The target is the DUF5082 domain-containing protein from Shouchella clausii.

Target sequence: MYFWYKMVKIIAISSIHTKKTQKELKGMLQSVIQTKIRRTERQIVRLMDRLAEEKAHHIQIKESGGKVTEHGGWDIGYIEGRLFVLQDQLDDLKEIARLSET

Starting binder sequence: MSIIDAINQSINIVEYLMSVIEYIIKENPNLSDEDRKFFFEIYFFLDDREDYLKRKRRFARLFR

Predicted structure:
């Protein structure tokens, strides 16, 4: 508790002398983070489109009297697994973005 | 793209961001205590995420 109070006082005094530099360094980091966020978002959109196509294909086969194969089911699960990993990555990047704004 | 490849991409991004922070600190030795604390807090968050992702990768390699 008292450690943080003392740290806040020291940080406040120091920030008066370095305001411009801190803003520039935050901007560099924020730009990198935003680039990675945009890339990850695009990857997620593409995989969501692929997932929709695979699900539609399975519905089409089922309605035409065919059987959904084991490979069809594994393909959907495989894409969903990749989406889970990419969403987790995006969540991490957004948390870093929030930290970089404080 | 495999699930392991996706985890590797996440690890690469974390390590890249950690190296960006390392570069900032190295090239700006006159950073205030406030600025250094700011970058270290993000760095330690990334370090924890790197450890988690590497453990996740090891698990995925064993049970794929």
């Amino acid at each position: 508790m008292y450690f943080w109070y003392k740290m806040v006082k020291i940080i406040a005094i120091s920030s008066i002398h370095t305001k411009k530099t801190q803003k520039e360094l935050k901007g560099m980091l924020q730009s990198v983070i935003q680039t990675k966020i945009r890339r990850t978002e695009r990857q997620i959109v593409r995989l969501m489109d692929r997932l929709a196509e695979e699900k539609a294909h399975h519905i089409q086969i089922k309605e035409s009297g065919g059987k959904v194969t084991e490979h069809g089911g594994w393909d959907i699960g495989y894409i969903e697994g990749r989406l889970f990993v990419l969403q987790d990555q995006l969540d991490d990047l957004k948390e870093i973005a929030r930290l970089s704004e404080t | 793209m495999s699930i392991i490849d996706a985890i590797n991409q996440s690890i690469n991004i974390v390590e890249y961001l950690m190296s960006v922070i390392e570069y900032i600190i190295k090239e700006n030795p006159n950073l205030s205590d406030e600025d250094r604390k700011f970058f270290f807090e993000i760095y330690f968050f990334l370090d924890d995420r790197e450890d988690y992702l590497k453990r996740k990768r090891r698990f995925a390699r064993l049970f794929r």

Every structure and outcome here is a computed prediction, with no experimental measurement behind it.

The first mutant carries D33E, in the binder's second helix, where D33 makes no steady contact with the target. Taken on its own, the substitution appears to be binding-neutral in the model. E33 finds no partner either, so a longer acid probably changes little here. The starting design remains the parent.

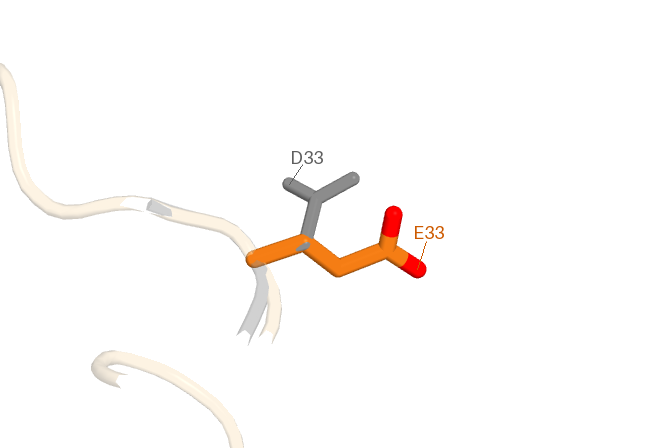
D33E, with no target residue near enough to draw; close-ups show old side chains in gray, new ones in orange and target residues in blue. Each close-up shows one of several predicted models, with close polar atoms joined by dashes; the text goes by what most predictions agree on, which may be fewer bonds.

Next come A6K and K56R. In the first helix, A6 rests against target V85, while K56 in the second forms a salt bridge with target D88. Set against the parent, this mutant is a weaker predicted binder and is dropped. It cannot be placed reliably on the target. Repulsion between K6 and nearby target R82 is plausible, though K56R may also contribute.

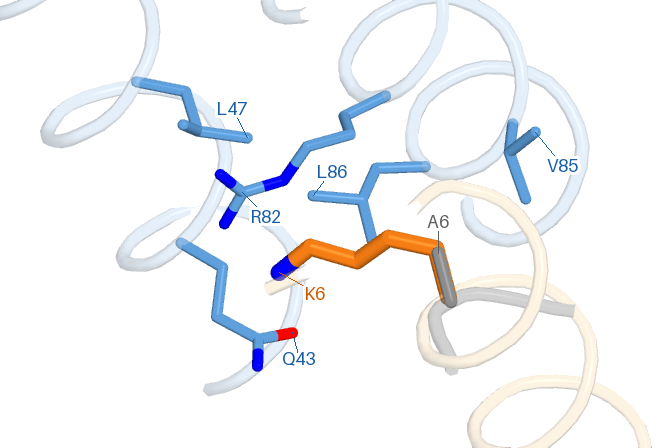
A6K laid onto the parent's pose, near target R82, V85 and L86.

Q9S and L46F alter one residue in each helix. Q9 hydrogen-bonds to target Q43 and Q89, and L46 leans on target I96. The modelled interface is much less stable, and the parent stays. No convincing arrangement emerges, but serine may be too short to reach the glutamines, or phenylalanine too bulky beside I96.

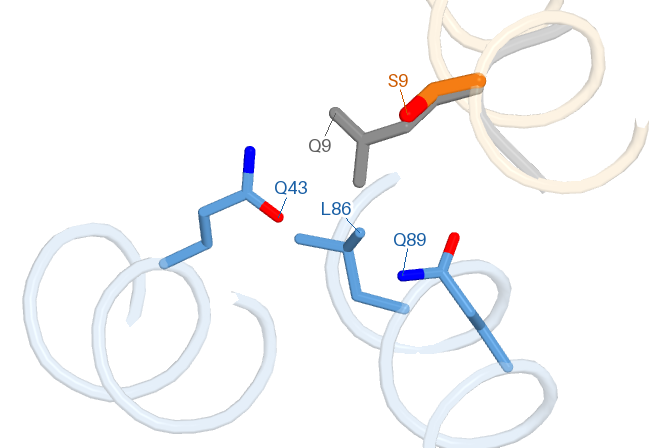
Q9S laid onto the parent's pose, with target Q43, L86 and Q89.

Another mutant combines L17M, at a first-helix leucine touching target V32, with K56R, at the lysine paired with target D88. Given both, the binder is predicted to bind worse, so neither is kept. Its position on the target is uncertain. Two weaker mutants now share K56R, which makes it a suspect, but flexible methionine could also fit poorly.

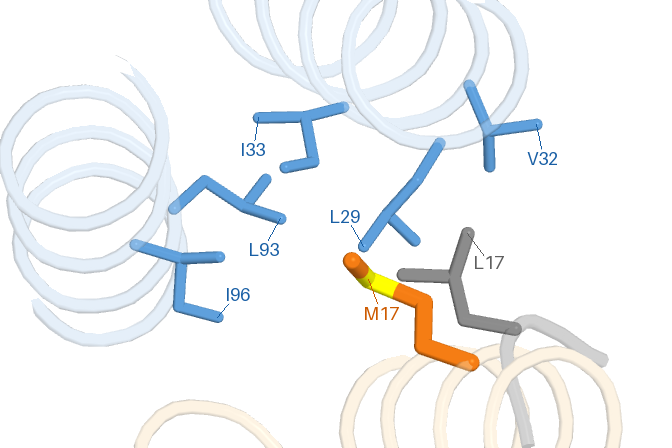
L17M among target L29, V32, I33, L93 and I96.

K37L and F39L both fall in the second helix. K37 has no lasting target contact, whereas F39 lies against target L25 and L29. Predicted affinity drops sharply, and the pair is discarded. The model settles on no clear complex. Losing the ring over those leucines is a reasonable explanation, although K37L's share is unknown.

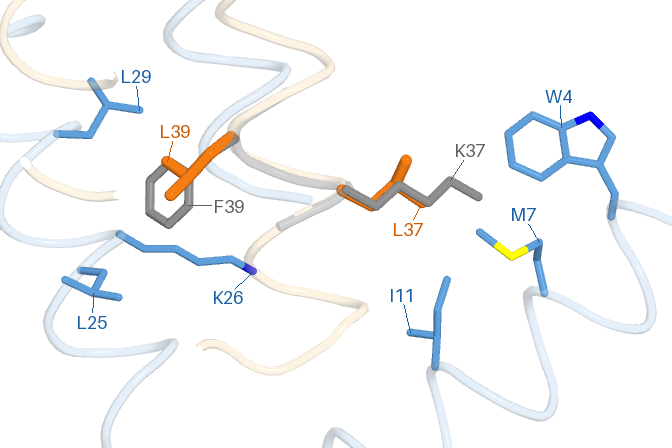
F39L and K37L laid onto the parent's pose, with target L25, K26 and L29.

Farther along that helix are F45K and R49L. F45 covers target E95, I96 and L99, and R49 forms salt bridges with target D88 and D92. Together, the substitutions appear to strongly disfavor binding in the model and are set aside. Without a trustworthy structure, we can only infer that they mismatch the surface, putting charge by hydrophobic residues and a hydrophobe by acids.

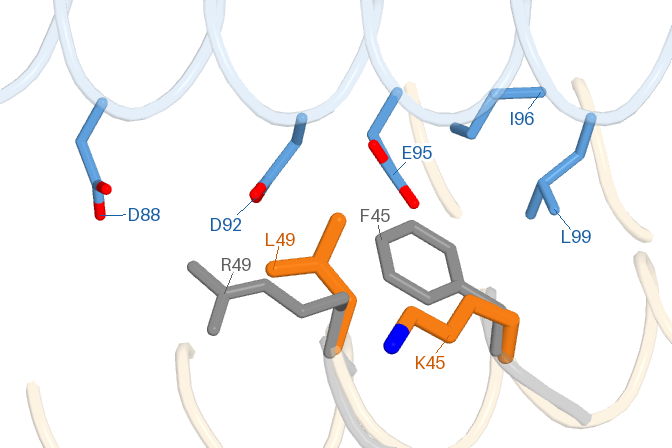
F45K and R49L laid onto the parent's pose, with target D88, D92, E95, I96 and L99.

A6D changes the alanine on target V85, and its companion E41R replaces a second-helix glutamate with no steady contact. This mutant is a stronger predicted binder and becomes the parent. D6 forms a salt bridge with target R82 and touches V85 and L86, while R41 hydrogen-bonds to target T102. Binder I3 also gains contact with R82, as binder M1 loses its backbone hydrogen bond there. Either new polar interaction could explain the gain.

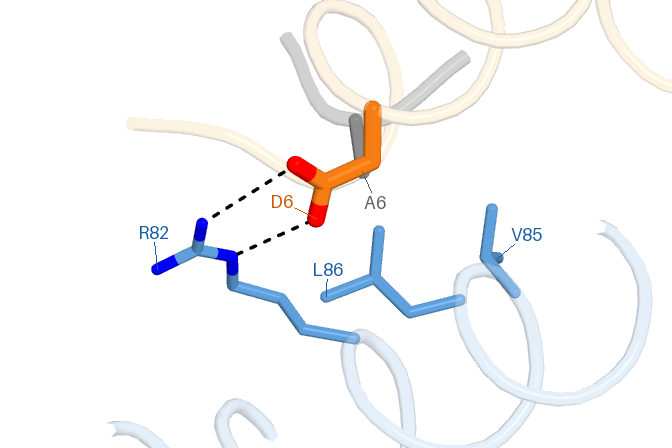
A6D beside target R82, V85 and L86.

L17W comes paired with N28L. L17 touches target V32, and N28, in the loop between the helices, just grazes target L25. The computed interface is far less stable, so the parent is unchanged. The binder has no dependable placement. Tryptophan may crowd the hydrophobic patch, or leucine may disturb the loop.

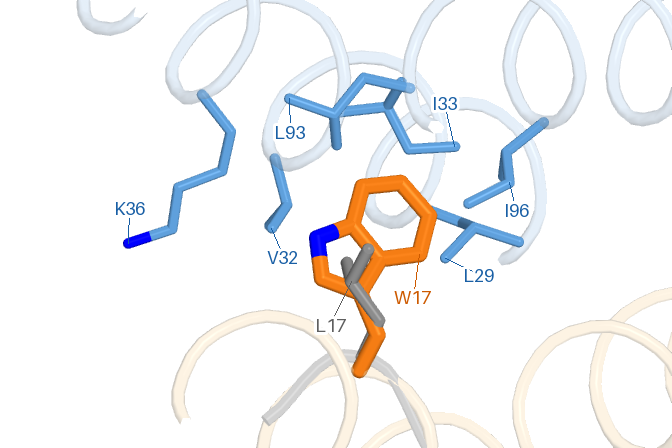
L17W laid onto the parent's pose, among target L29, V32, I33, L93 and I96.

D6E lengthens the acid paired with target R82, while F39N replaces the ring on target L25 and L29. With these two, the binder is expected to bind much worse, and neither carries forward. The model offers no reliable contacts. Asparagine seems a poor cover for leucines, but glutamate could also upset the salt bridge's geometry.

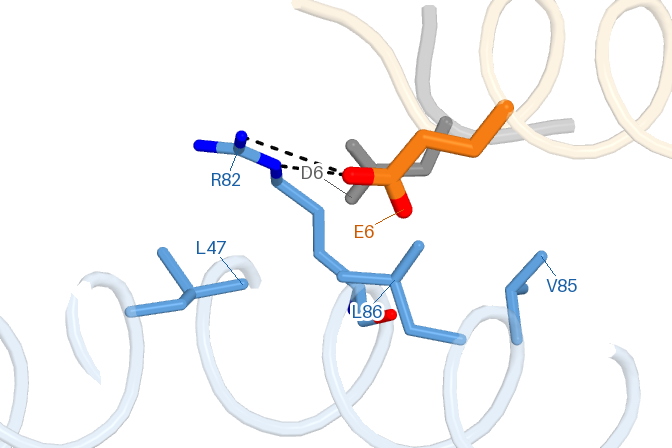
D6E with target L47, R82, V85 and L86.

R41W swaps out the arginine that hydrogen-bonds to target T102. Predicted affinity falls steeply, and R41 stays. No clear bound structure results. The starting glutamate managed without that bond, so the trouble may be tryptophan's rigid bulk as much as the lost interaction.

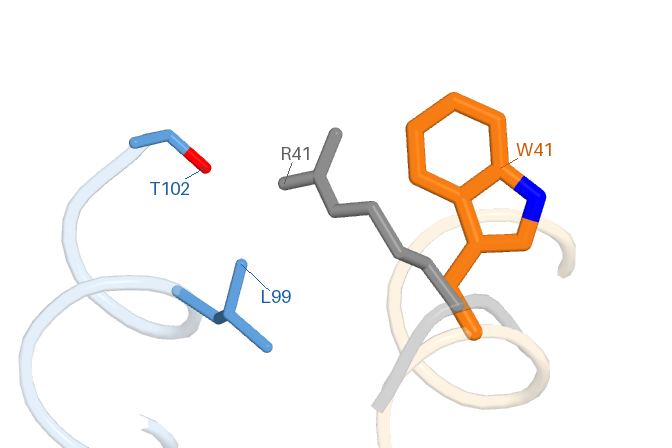
R41W near target L99 and T102.

L17I exchanges the leucine on target V32 for its isomer. By itself, it appears to strongly favor binding in the model, and this mutant becomes the parent. I17 contacts target I96 instead, and binder I42 picks up I96 too. Isoleucine branches closer to the backbone, which plausibly gives a snugger fit at the same size and hydrophobicity.

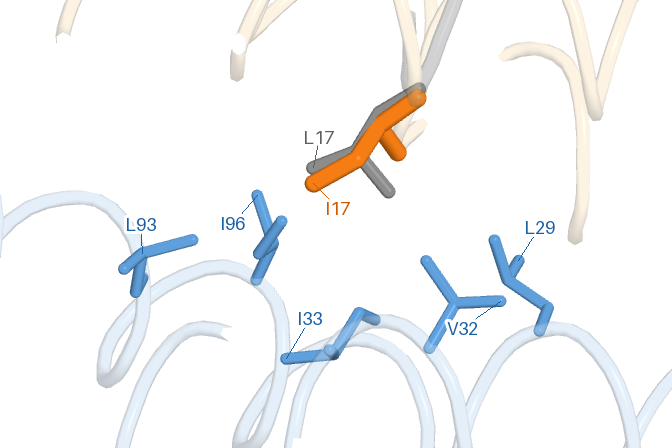
L17I among target L29, V32, I33, L93 and I96.

N28A and I42V shorten two side chains: N28 sits against target L25, and I42 against target I96, L99 and S100. The mutant is a much weaker predicted binder than the parent and is dropped. A28 only brushes L25, and V42 keeps just I96. Binder I17 shifts from target I96 to I33, F38 gains contacts, F45 loses target L99, and R41 loses its hydrogen bond. The smaller residues may force a less favorable repacking.

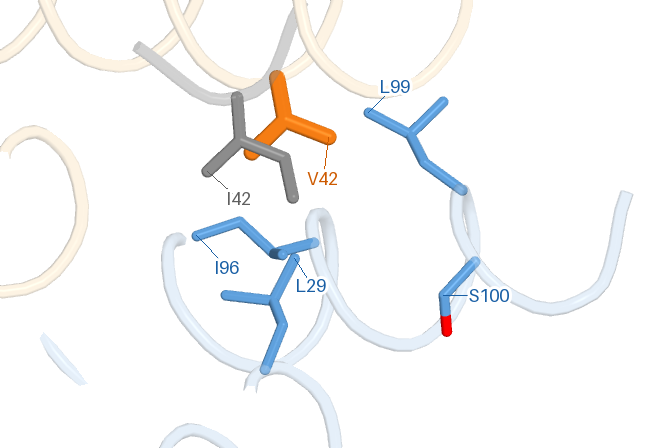
I42V with target L29, I96, L99 and S100.

I7M and I13A act on the first helix, where I7 meets target V85 and I13 meets target K36 and Q89. The predicted interface is less stable, and the parent holds. M7 still touches V85, but A13 retains only K36, and binder S10 loses its hydrogen bonds to Q89. Perhaps the larger I13 helps position Q89, though neither substitution is tested alone.

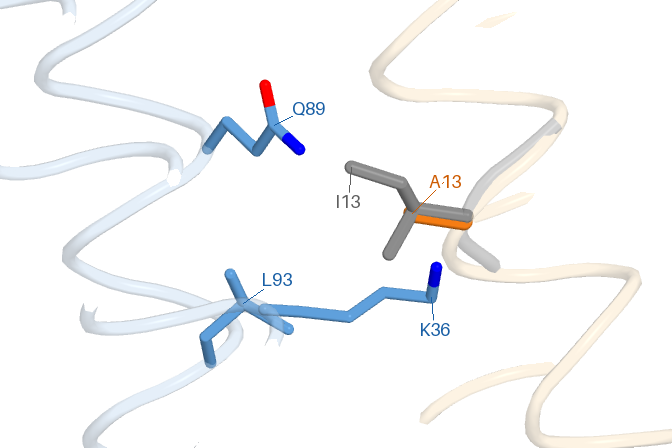
I13A with target K36, Q89 and L93.

I17L restores leucine at the position touching target I96, and R49S replaces the arginine salt-bridged to target D92. Given this pair, the binder is predicted to bind far worse, so both are rejected. It has no well-defined position on the target. Undoing L17I probably costs a good deal already, leaving the price of the lost salt bridge unclear.

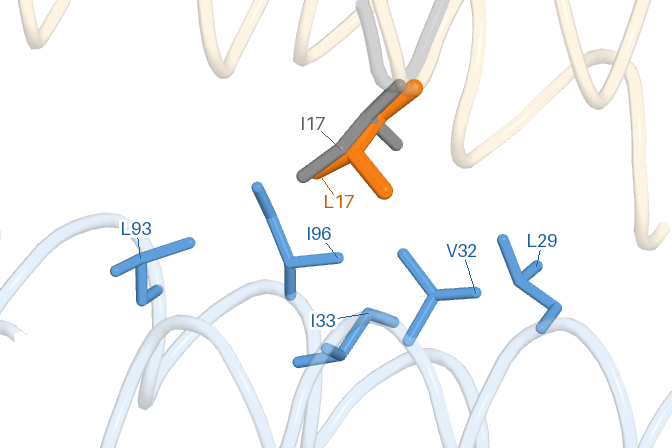
I17L among target L29, V32, I33, L93 and I96.

Q9T and N28R change the glutamine bonded to target Q43 and Q89 and the loop residue on target L25. Predicted affinity decreases, and the parent is retained. T9 loses those hydrogen bonds and scarcely reaches Q89. R28 touches target K19, K20 and L25 and hydrogen-bonds to the K20 backbone, while binder R41 gains target L99. The lost bonds, or positive charge beside two lysines, may outweigh these additions.

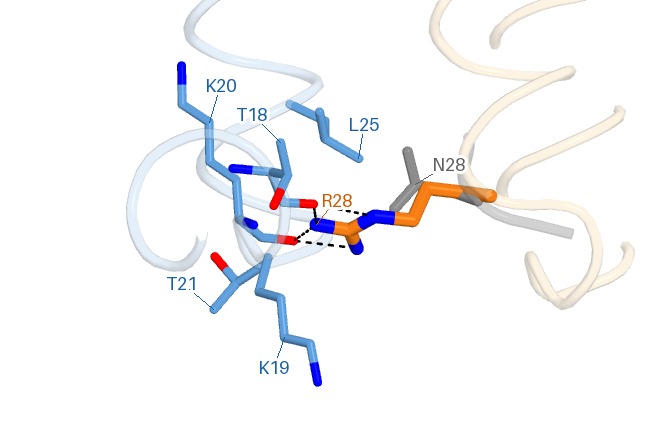
N28R near target K19, K20 and L25.

F45Y adds a hydroxyl to the ring lying on target E95, I96 and L99. In the model it appears binding-neutral, so F45 stays. Y45 keeps those contacts and adds a hydrogen bond to target D92. That bond may merely repay the cost of displacing water.

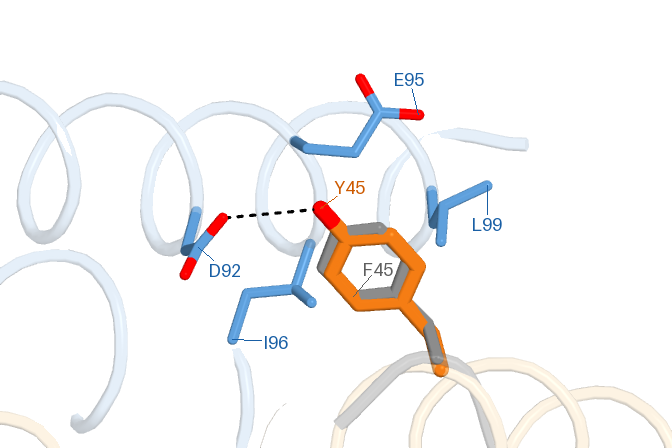
F45Y with target D92, E95, I96 and L99.

F38Y and F39Y add hydroxyls to neighboring rings, with F38 on target K26 and S100, and F39 on target L25 and L29. This mutant is a stronger predicted binder and becomes the parent. Y38 keeps its contacts and hydrogen-bonds to the S100 backbone. Y39 lies on K26 and L29 and hydrogen-bonds to target Q22, which loses its bond to binder D35. Binder S2 gains a backbone hydrogen bond to target Y78, and R41 touches target L99. Tyrosine plausibly suits this mixed polar and hydrophobic surface, though the credit cannot be divided.

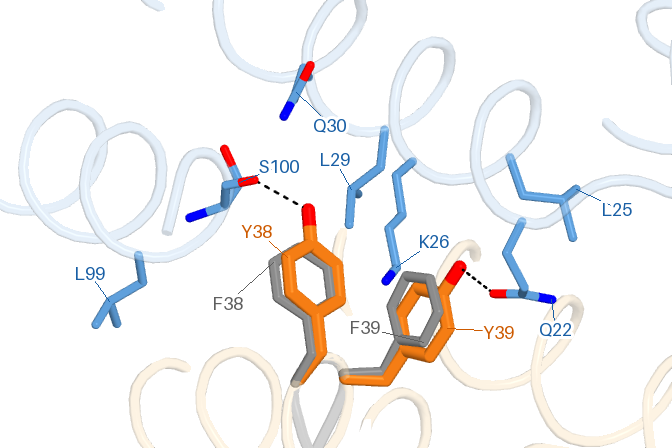
F38Y and F39Y, with the old binder laid onto the new pose, near target Q22, K26, L29 and S100.

Y16I replaces a first-helix ring resting on target V32 and K36. The modelled interface is about as stable as before, and Y16 is kept. I16 makes only glancing contact with K36, suggesting that the ring contributes little.

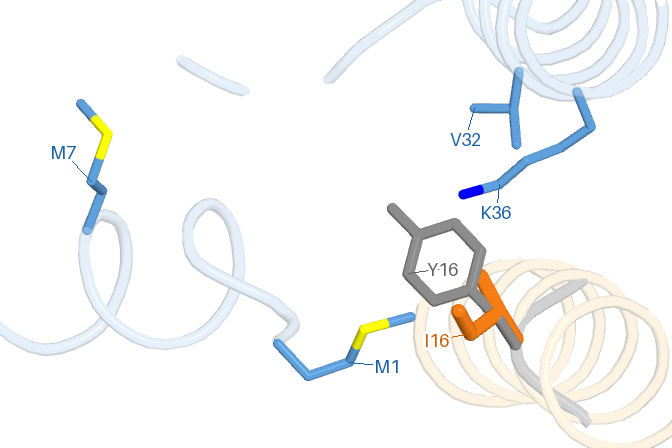
Y16I near target V32 and K36.

The best design overall carries A6D, L17I, F38Y, F39Y and E41R. It is predicted to bind far better than the start, with a confidently modelled interface.

Final binder sequence: MSIIDDINQSINIVEYIMSVIEYIIKENPNLSDEDRKYYFRIYFFLDDREDYLKRKRRFARLFR

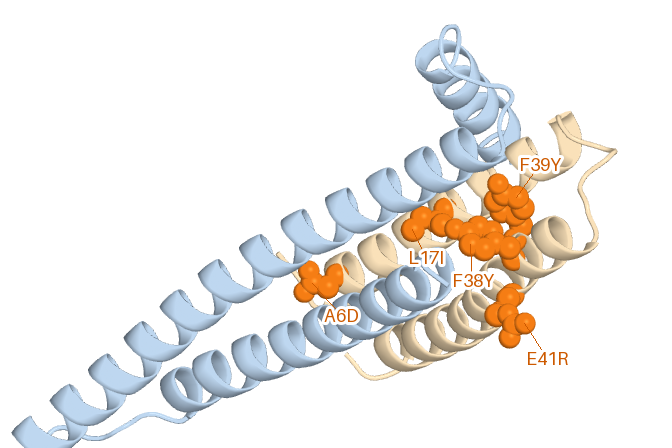
The final complex, with the target pale blue, the binder pale orange and side chains that differ from the start as orange spheres.

For this target, the predictions favor well-fitted hydrophobic contacts flanked by matching polar groups. The clearest preference is isoleucine at binder position 17, against target I96. Mutants that keep I13 and I42 at full size fare better, as do those with aromatic rings at 39 and 45. Tyrosines at 38 and 39 are favored as a pair, while 45 accepts phenylalanine or tyrosine.

Among polar residues, the predictions favor aspartate at 6 facing target R82, glutamine at 9 reaching target Q43 and Q89, and arginines at 41 and 49, near target L99 and the target's D88 and D92 respectively. Much of this evidence comes from paired substitutions, so individual contributions remain uncertain. Binder positions 16 and 33 tolerate the changes tried. The predictions argue against tryptophan at 41 and, more tentatively, extra bulk at 17, positive charge at 6, and shorter side chains at 9, 13, 39 and 42.